The binder covers a mostly helical patch on a STAS domain-containing protein from Magnetospirillum, where nonpolar side chains lie among serines and charged residues. It is a 79-residue minibinder that meets this surface with its first and third helices.

Target sequence: MDGGIVICLTGRVDYAAVGSFTSIIETAQELSPKRLLVDMTQVSGIDSVGFGLMIMLREALPTAQIVLSGAEGVAKRLLGLFDASSLFEIRE

Starting binder sequence: SKEKKKRRKYVLSLILEVFIALTKLIKASAKGDKEKFEKLRKRIDELIDALEANEDVSESFKVVFKRVREYIKELEEQI

Co-folded model of the target and the binder:
């Protein structure tokens, strides 16, 4: 049960978030969870760099189940554009 | 191991570079800047080729990289 962690993203996920997101990735790697829930309900925007950060997270934790939850608007459309469901479990 | 971590970190940096270049390419497309668009497309192709040749890169990324290349082709048709 406690093999999982939750990350709550807020605000824009773009180039400005590279530093903080990289720290999140490093922490997640140290914890080595079997399951990671990324809560995107409070994400106000995302661009291609932000998607790249999500891809980096996927690659950094190759055996973890990664769930992306609550993406709406632009974020939801971006995930669809690049077939993110092939890498993540997408949850509404 | 420390060597595995170094290779993984390198892979992550290439992934980031792909999407930084893609953001710039989208802007070049919007401006109709064909010369910059082509330069960035070639860079993205080189980065993706390197990632796909790397044994440490998960097979599942091939789907995403294929979509990136398809999207770039769609943008090229509009420019």
């Amino acid at each position: 049960m406690d093999g999982g962690i939750v990350i709550c993203l807020t605000g824009r996920v773009d180039y400005a978030a590279v530093g903080s997101f990289t720290s999140i990735i490093e922490t997640a790697q140290e914890l080595s969870p079997k399951r990671l829930l990324v809560d995107m309900t409070q994400v106000s925007g995302i661009d291609s760099v932000g998607f790249g950060l999500m891809i980096m997270l996927r690659e950094a934790l190759p055996t973890a189940q990664i769930v992306l939850s609550g993406a709406e608007g632009v974020a939801k459309r971006l995930l669809g554009l690049f077939d993110a469901s092939s890498l993540f479990e997408i949850r509404e | 191991s420390k060597e595995k971590k170094k290779r993984r970190k390198y892979v992550l940096s290439l992934i980031l570079e792909v999407f930084i270049a893609l953001t710039k390419l989208i802007k070049a497309s919007a401006k109709g800047d064909k010369e910059k668009f082509e330069k960035l497309r070639k860079r993205i192709d080189e980065l993706i080729d390197a990632l796909e040749a790397n044994e440490d890169v998960s097979e599942s990324f091939k789907v995403v990289f294929k979509r990136v290349r398809e999207y770039i082709k769609e943008l090229e048709e509009q420019i």

All structures and binding outcomes here are computed from modelled interfaces, not measured. Each trial edits the working design, meaning the best binder so far, and is compared with it.

## Trial 1: L22M/R67L

Problem: Is the L22M/R67L variant predicted to bind less well than the working design?

Solution: Yes, far less well. Binder Leu22, in helix 1, packs against target Ser48 and Phe82, which methionine only grazes. In helix 3, Leu67 still touches target Phe82 and Asp83 but lacks arginine's salt bridge to Asp83 and hydrogen bond to the Leu81 backbone. Binder Tyr71 also loses Phe82. Either edit could be responsible, and neither is kept.

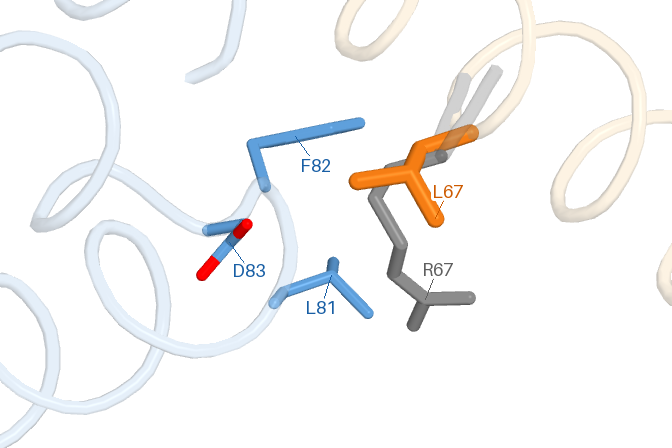
R67L beside target Leu81, Phe82 and Asp83, with the old side chain gray, the new one orange and target residues blue. Dashes in these pictures mark polar contacts in a single prediction; a bond that most other predictions lack is treated as absent in the text.

## Trial 2: I15F

Problem: Is I15F tolerated without loss of predicted affinity?

Solution: No, predicted affinity falls sharply. Binder Ile15, in helix 1, rests on target Ile55, Met56 and Glu59. Phenylalanine loses Met56, and binder Leu16 loses target Val18. New hydrogen bonds to target Ser48 do not compensate. The ring may be too bulky here, and Ile15 stays.

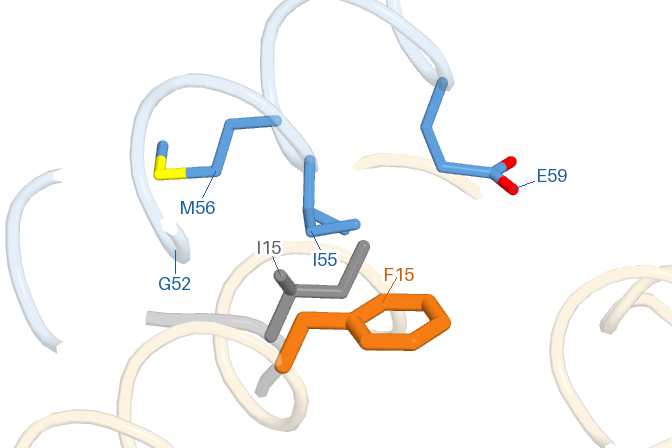
I15F with target Gly52, Ile55, Met56 and Glu59.

## Trial 3: T23Q/S60R

Problem: Would you expect T23Q/S60R to destabilise the complex?

Solution: No, the complex is likely stabilised. Binder Thr23, in helix 1, hydrogen-bonds to the backbone of target Val49. The longer glutamine lies against Asp47 and Val49 and hydrogen-bonds to both the side chain and backbone of Ser48. In helix 3, Ser60 hardly reaches the target, whereas arginine meets target Leu87, the Pro62 backbone and, despite their like charges, Arg58. Greater reach may help at either position, and both edits enter the working design.

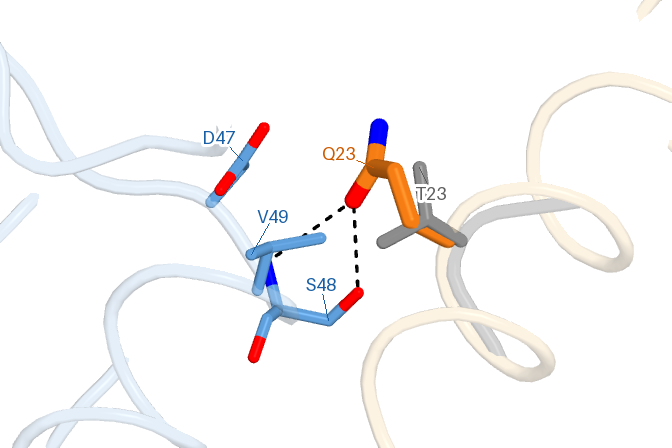
T23Q with target Asp47, Ser48 and Val49.

## Trial 4: L22P/Y71V

Problem: Which way does predicted binding move with L22P/Y71V?

Solution: Steeply downward. The variant has no reliable modelled placement, so its contacts are unknown. In the working design, Leu22 and Tyr71 both lean on target Phe82, and Tyr71 also covers Leu81. Proline may disrupt helix 1, and valine may be too short to replace the ring. Both edits are dropped.

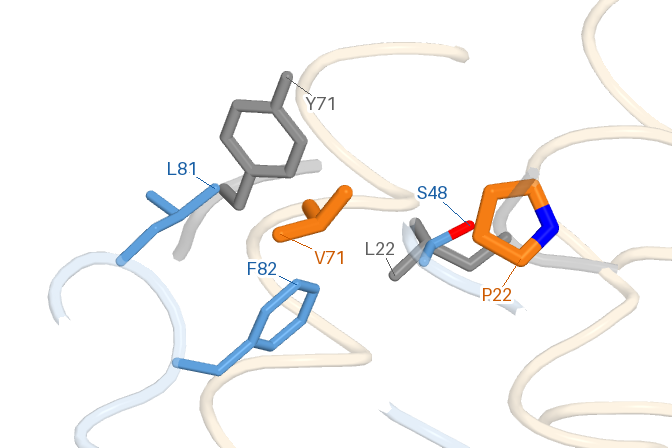
L22P/Y71V with target Ser48, Leu81 and Phe82.

## Trial 5: L16I/L22E

Problem: After L16I/L22E, does predicted binding go down?

Solution: Yes, a long way, and the model cannot settle on a bound arrangement. Binder Leu16, in helix 1, ordinarily touches target Met56, and isoleucine changes the branching at that spot. Glutamate at binder position 22 would put a charge beside target Phe82, a plausible cost that this pairing cannot isolate. The working design stands.

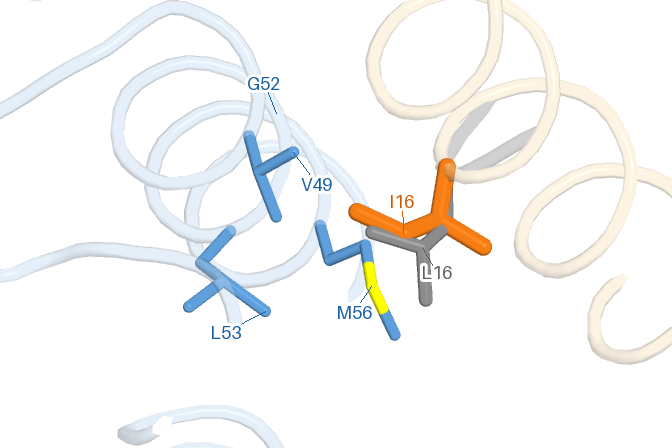
L16I with target Val49, Gly52, Leu53 and Met56.

## Trial 6: R8T/F61Y

Problem: Would the binder be expected to bind better or worse after R8T/F61Y?

Solution: Better, by the prediction. Binder position 8, in helix 1, only brushes the target with either side chain. In helix 3, Tyr61 keeps phenylalanine's packing against target Ile55, Arg58, Glu59 and Leu87, and adds hydrogen bonds to the side chain and backbone of Glu59. Its hydroxyl is the likelier source of the gain, though it is not tested alone. Both edits carry forward.

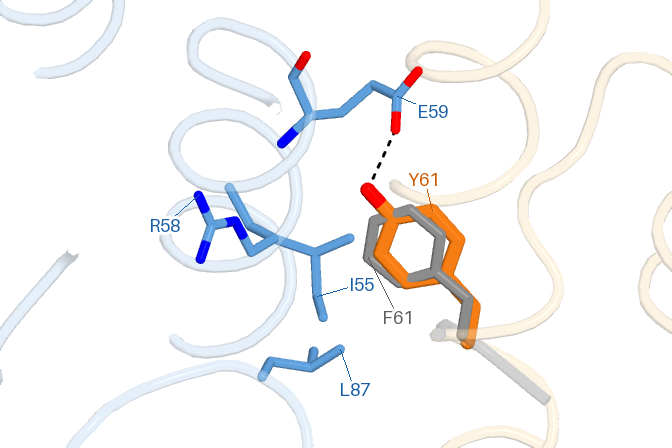
F61Y with target Ile55, Arg58, Glu59 and Leu87.

## Trial 7: F19E/R67Y

Problem: Does the model have F19E/R67Y binding less well than the working design?

Solution: Yes, much less well, with no trustworthy bound structure. Binder Phe19, in helix 1, lies across target Ser48, Phe51, Gly52 and Ile55, a largely nonpolar surface that probably suits glutamate poorly. Binder Arg67 touches target Phe82 at this stage, and what tyrosine does there is unknown. Neither edit is retained.

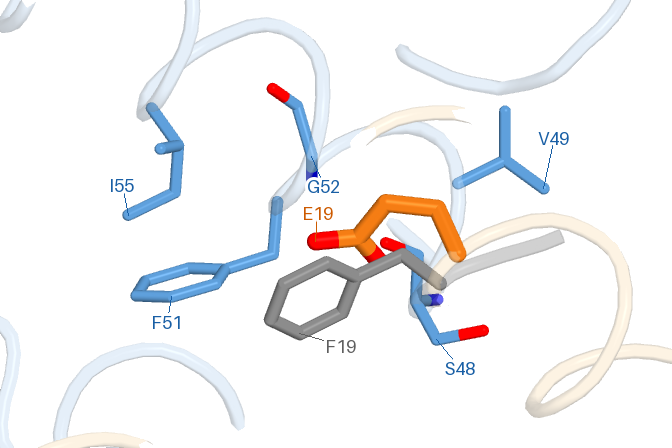
F19E, laid onto the working design's pose, with target Ser48, Val49, Phe51, Gly52 and Ile55.

## Trial 8: L22F

Problem: Can the binder take L22F without losing predicted affinity?

Solution: Yes, predicted affinity is about unchanged. Phenylalanine meets target Ser48 and Phe82 just as leucine does. Binder Phe19 gains contact with Phe82 while binder Tyr71 loses it, which suggests that packing is merely redistributed. Leu22 stays.

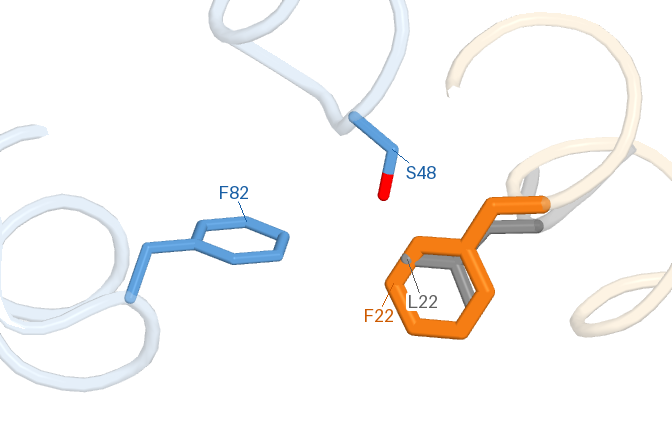
L22F with target Ser48 and Phe82.

## Trial 9: L16M/R67E

Problem: Would you expect L16M/R67E to make the complex less stable?

Solution: Yes, it is likely much less stable, and no dependable placement emerges. Methionine is a more flexible replacement for binder Leu16, next to target Met56. Glutamate reverses the charge of binder Arg67, near target Phe82, and might be repelled by neighbouring Asp83. The effects cannot be separated, and both edits are discarded.

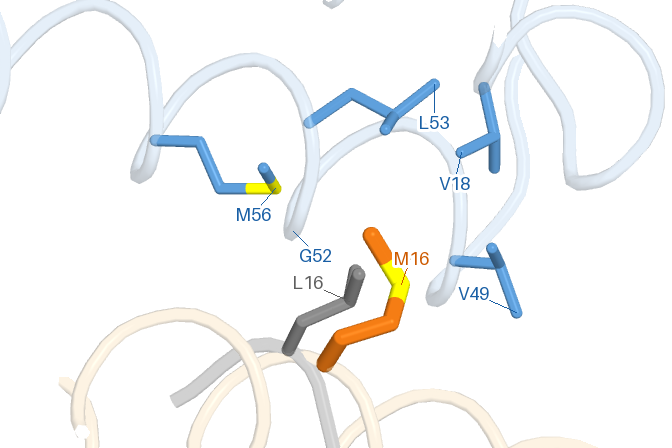
L16M with target Val18, Val49, Gly52, Leu53 and Met56.

## Trial 10: R60F

Problem: In which direction does R60F move predicted binding?

Solution: Downward. Phenylalanine at binder position 60 keeps target Leu87 but loses arginine's packing against Arg58 and its hydrogen bond to the Pro62 backbone. Removing the like-charge pairing brings no net benefit, so a long side chain with a polar tip seems to suit this edge. Arg60 remains.

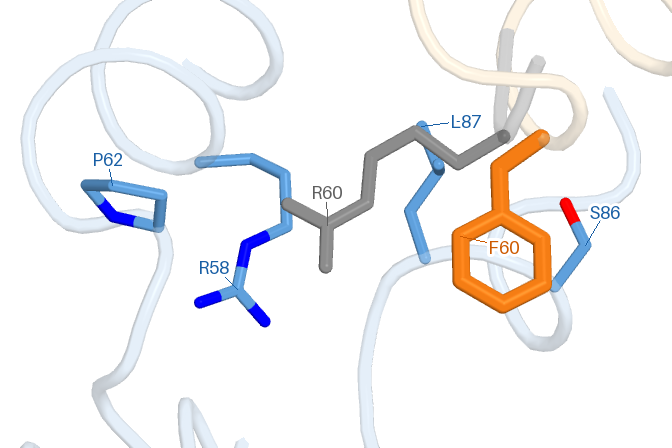
R60F with target Arg58, Pro62, Ser86 and Leu87.

## Trial 11: V63Y/V64F

Problem: Does binding drop in the model after V63Y/V64F?

Solution: Yes, it drops a great deal. In binder helix 3, Tyr63 gains a hydrogen bond to target Asp83 but gives up valine's contact with Ser86. Phe64 adds target Ile55 and Phe82 to the Phe51 and Leu87 that valine touches. These contacts do not explain the loss, though adjacent rings may crowd the interface. Both valines stay.

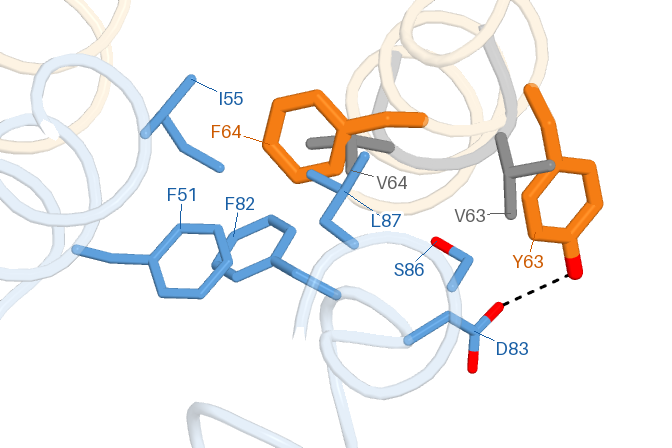
V63Y/V64F with target Phe51, Ile55, Phe82, Asp83, Ser86 and Leu87.

## Trial 12: L16F

Problem: Is binding predicted to be better or worse after L16F?

Solution: Better. Binder Leu16 touches only target Met56, while phenylalanine spreads over Val49, Gly52, Leu53 and Met56. Glycine has no side chain, which probably leaves room for the ring. Elsewhere, binder Phe19 reaches target Phe82, and binder Arg67 regains its salt bridge to Asp83 and hydrogen-bonds to the Gly80 backbone. Some contacts lapse, including binder Arg60's bond to target Pro62. L16F joins the working design.

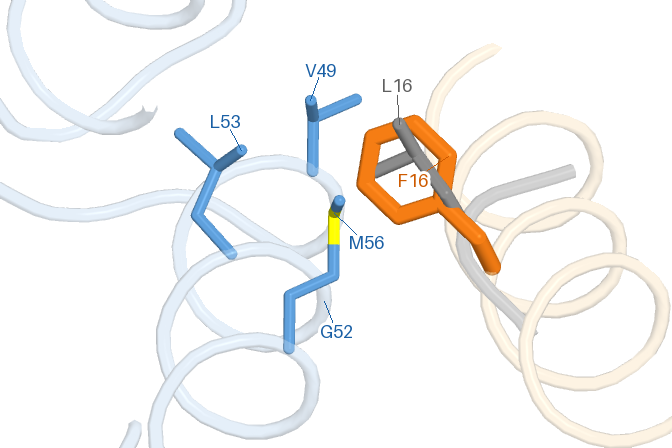
L16F with target Val49, Gly52, Leu53 and Met56.

## Trial 13: I20V/R67K

Problem: Is I20V/R67K predicted to bind more weakly than the working design?

Solution: No, about as well. Binder position 20, in helix 1, only skims target Val49 with either residue. Lys67 keeps target Phe82 but loses the salt bridge to Asp83 and the hydrogen bonds to the Gly80 and Leu81 backbones. Those polar links therefore appear dispensable, at least with a long, positive side chain in place. The working design is unchanged.

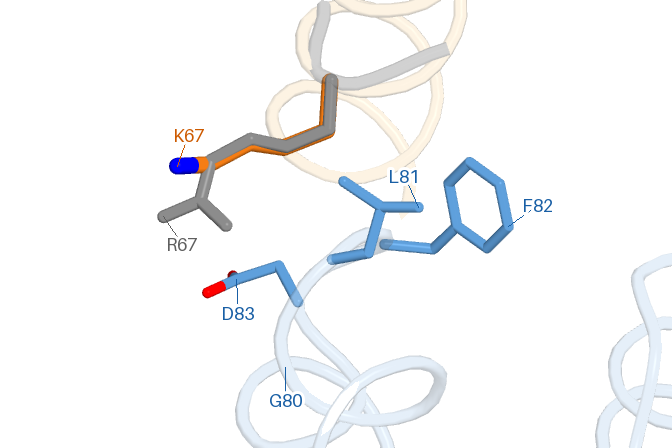
R67K with target Gly80, Leu81, Phe82 and Asp83.

## Trial 14: F19L/R67K

Problem: Is F19L/R67K tolerated with predicted affinity intact?

Solution: No, the predicted loss is large. Binder Leu19 keeps target Ser48 and Phe51 but no longer reaches Gly52, Ile55 or Phe82. Lys67 again lacks arginine's polar links, and binder Tyr71 loses target Phe82. Since R67K is tolerated alongside I20V, the smaller side chain at position 19 is the likelier cause. Neither edit is kept.

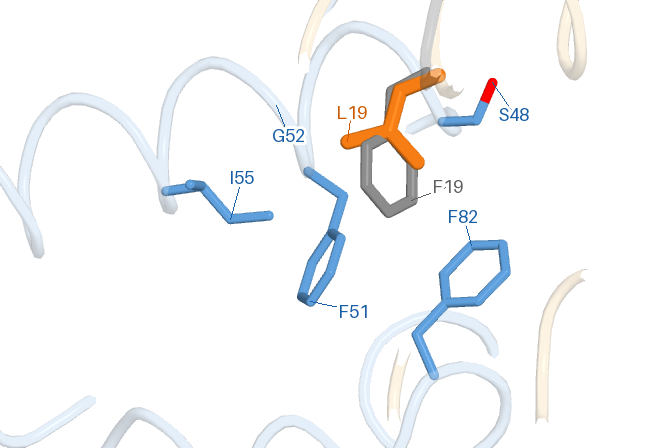
F19L with target Ser48, Phe51, Gly52, Ile55 and Phe82.

## Trial 15: F19W/Q23G

Problem: Should F19W/Q23G be expected to destabilise the complex?

Solution: Yes, it is likely destabilised severely. Binder Trp19 touches the same target residues as phenylalanine. Gly23 keeps a backbone hydrogen bond to target Ser48 but loses glutamine's other bonds there and its packing on Asp47 and Val49. Binder Arg67 also loses its salt bridge. The missing glutamine, glycine's weak helix preference or tryptophan's bulk could each contribute. Both edits are set aside.

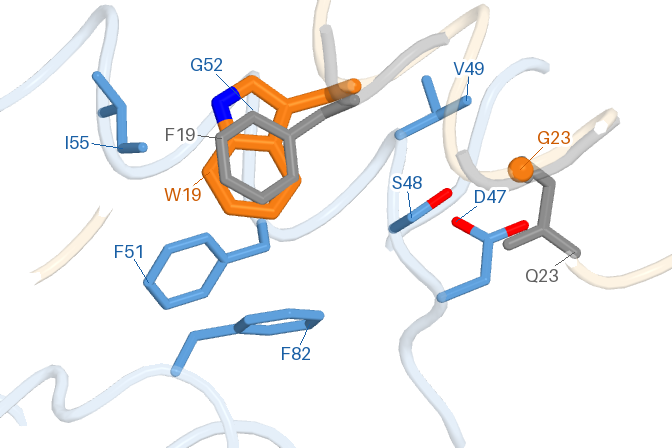
F19W/Q23G with target Asp47, Ser48, Val49, Phe51, Gly52, Ile55 and Phe82.

## Trial 16: F16Y/I26M

Problem: Where does predicted binding go with F16Y/I26M?

Solution: Far downward. Binder Tyr16 covers target Val49, Gly52, Leu53 and Met56 as phenylalanine does, and binder position 26, in helix 1, scarcely meets target Ser48 either way. The contacts leave the result unexplained. A hydroxyl may be costly on this nonpolar patch, but I26M cannot be excluded. Neither edit is adopted.

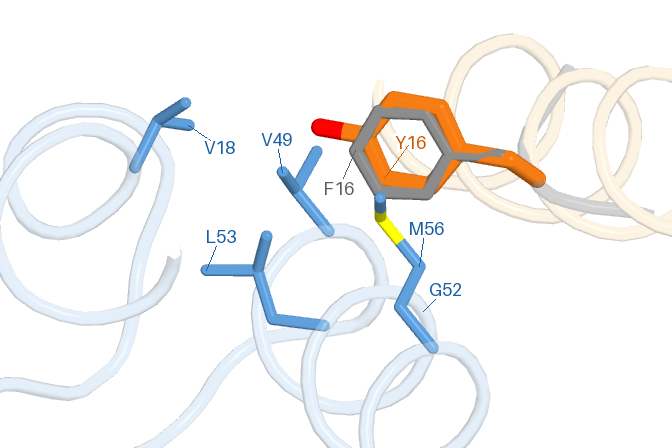
F16Y with target Val18, Val49, Gly52, Leu53 and Met56.

## What the target wants

The best design comes from trial 12 and carries R8T/L16F/T23Q/S60R/F61Y. It is predicted to bind far better than the starting binder, with a confidently modelled interface.

Final binder sequence: SKEKKKRTKYVLSLIFEVFIALQKLIKASAKGDKEKFEKLRKRIDELIDALEANEDVSERYKVVFKRVREYIKELEEQI

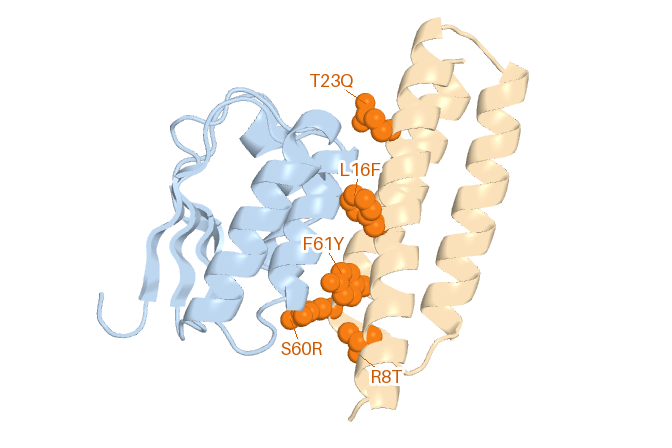
The whole final complex, with the target pale blue, the binder pale orange and side chains that differ from the start as orange spheres.

The predictions favor a nonpolar centre on binder helix 1. Phenylalanines at positions 16 and 19 cover the surface around target Gly52, Ile15 meets target Ile55, and leucine or phenylalanine at position 22 meets target Phe82. Binder Val68 and Tyr71 enclose Phe82 from helix 3.

Around that centre, they favor side chains that both pack and make polar contacts: binder Gln23 at target Ser48, Tyr61 at target Glu59, and Arg60 near target Arg58, Glu59 and Leu87. These arrive in paired edits, and only Arg60 is probed alone. Binder position 67, by target Phe82 and Asp83, appears to accept arginine or lysine.

The predictions argue against phenylalanine at binder positions 15 and 60. With less certainty, because the edits come in pairs, they also disfavor rings at 63 and 64 together, glutamate at 19, 22 or 67, proline or glycine in the contact face of helix 1, tyrosine at 16, and any of the tested replacements for Phe19.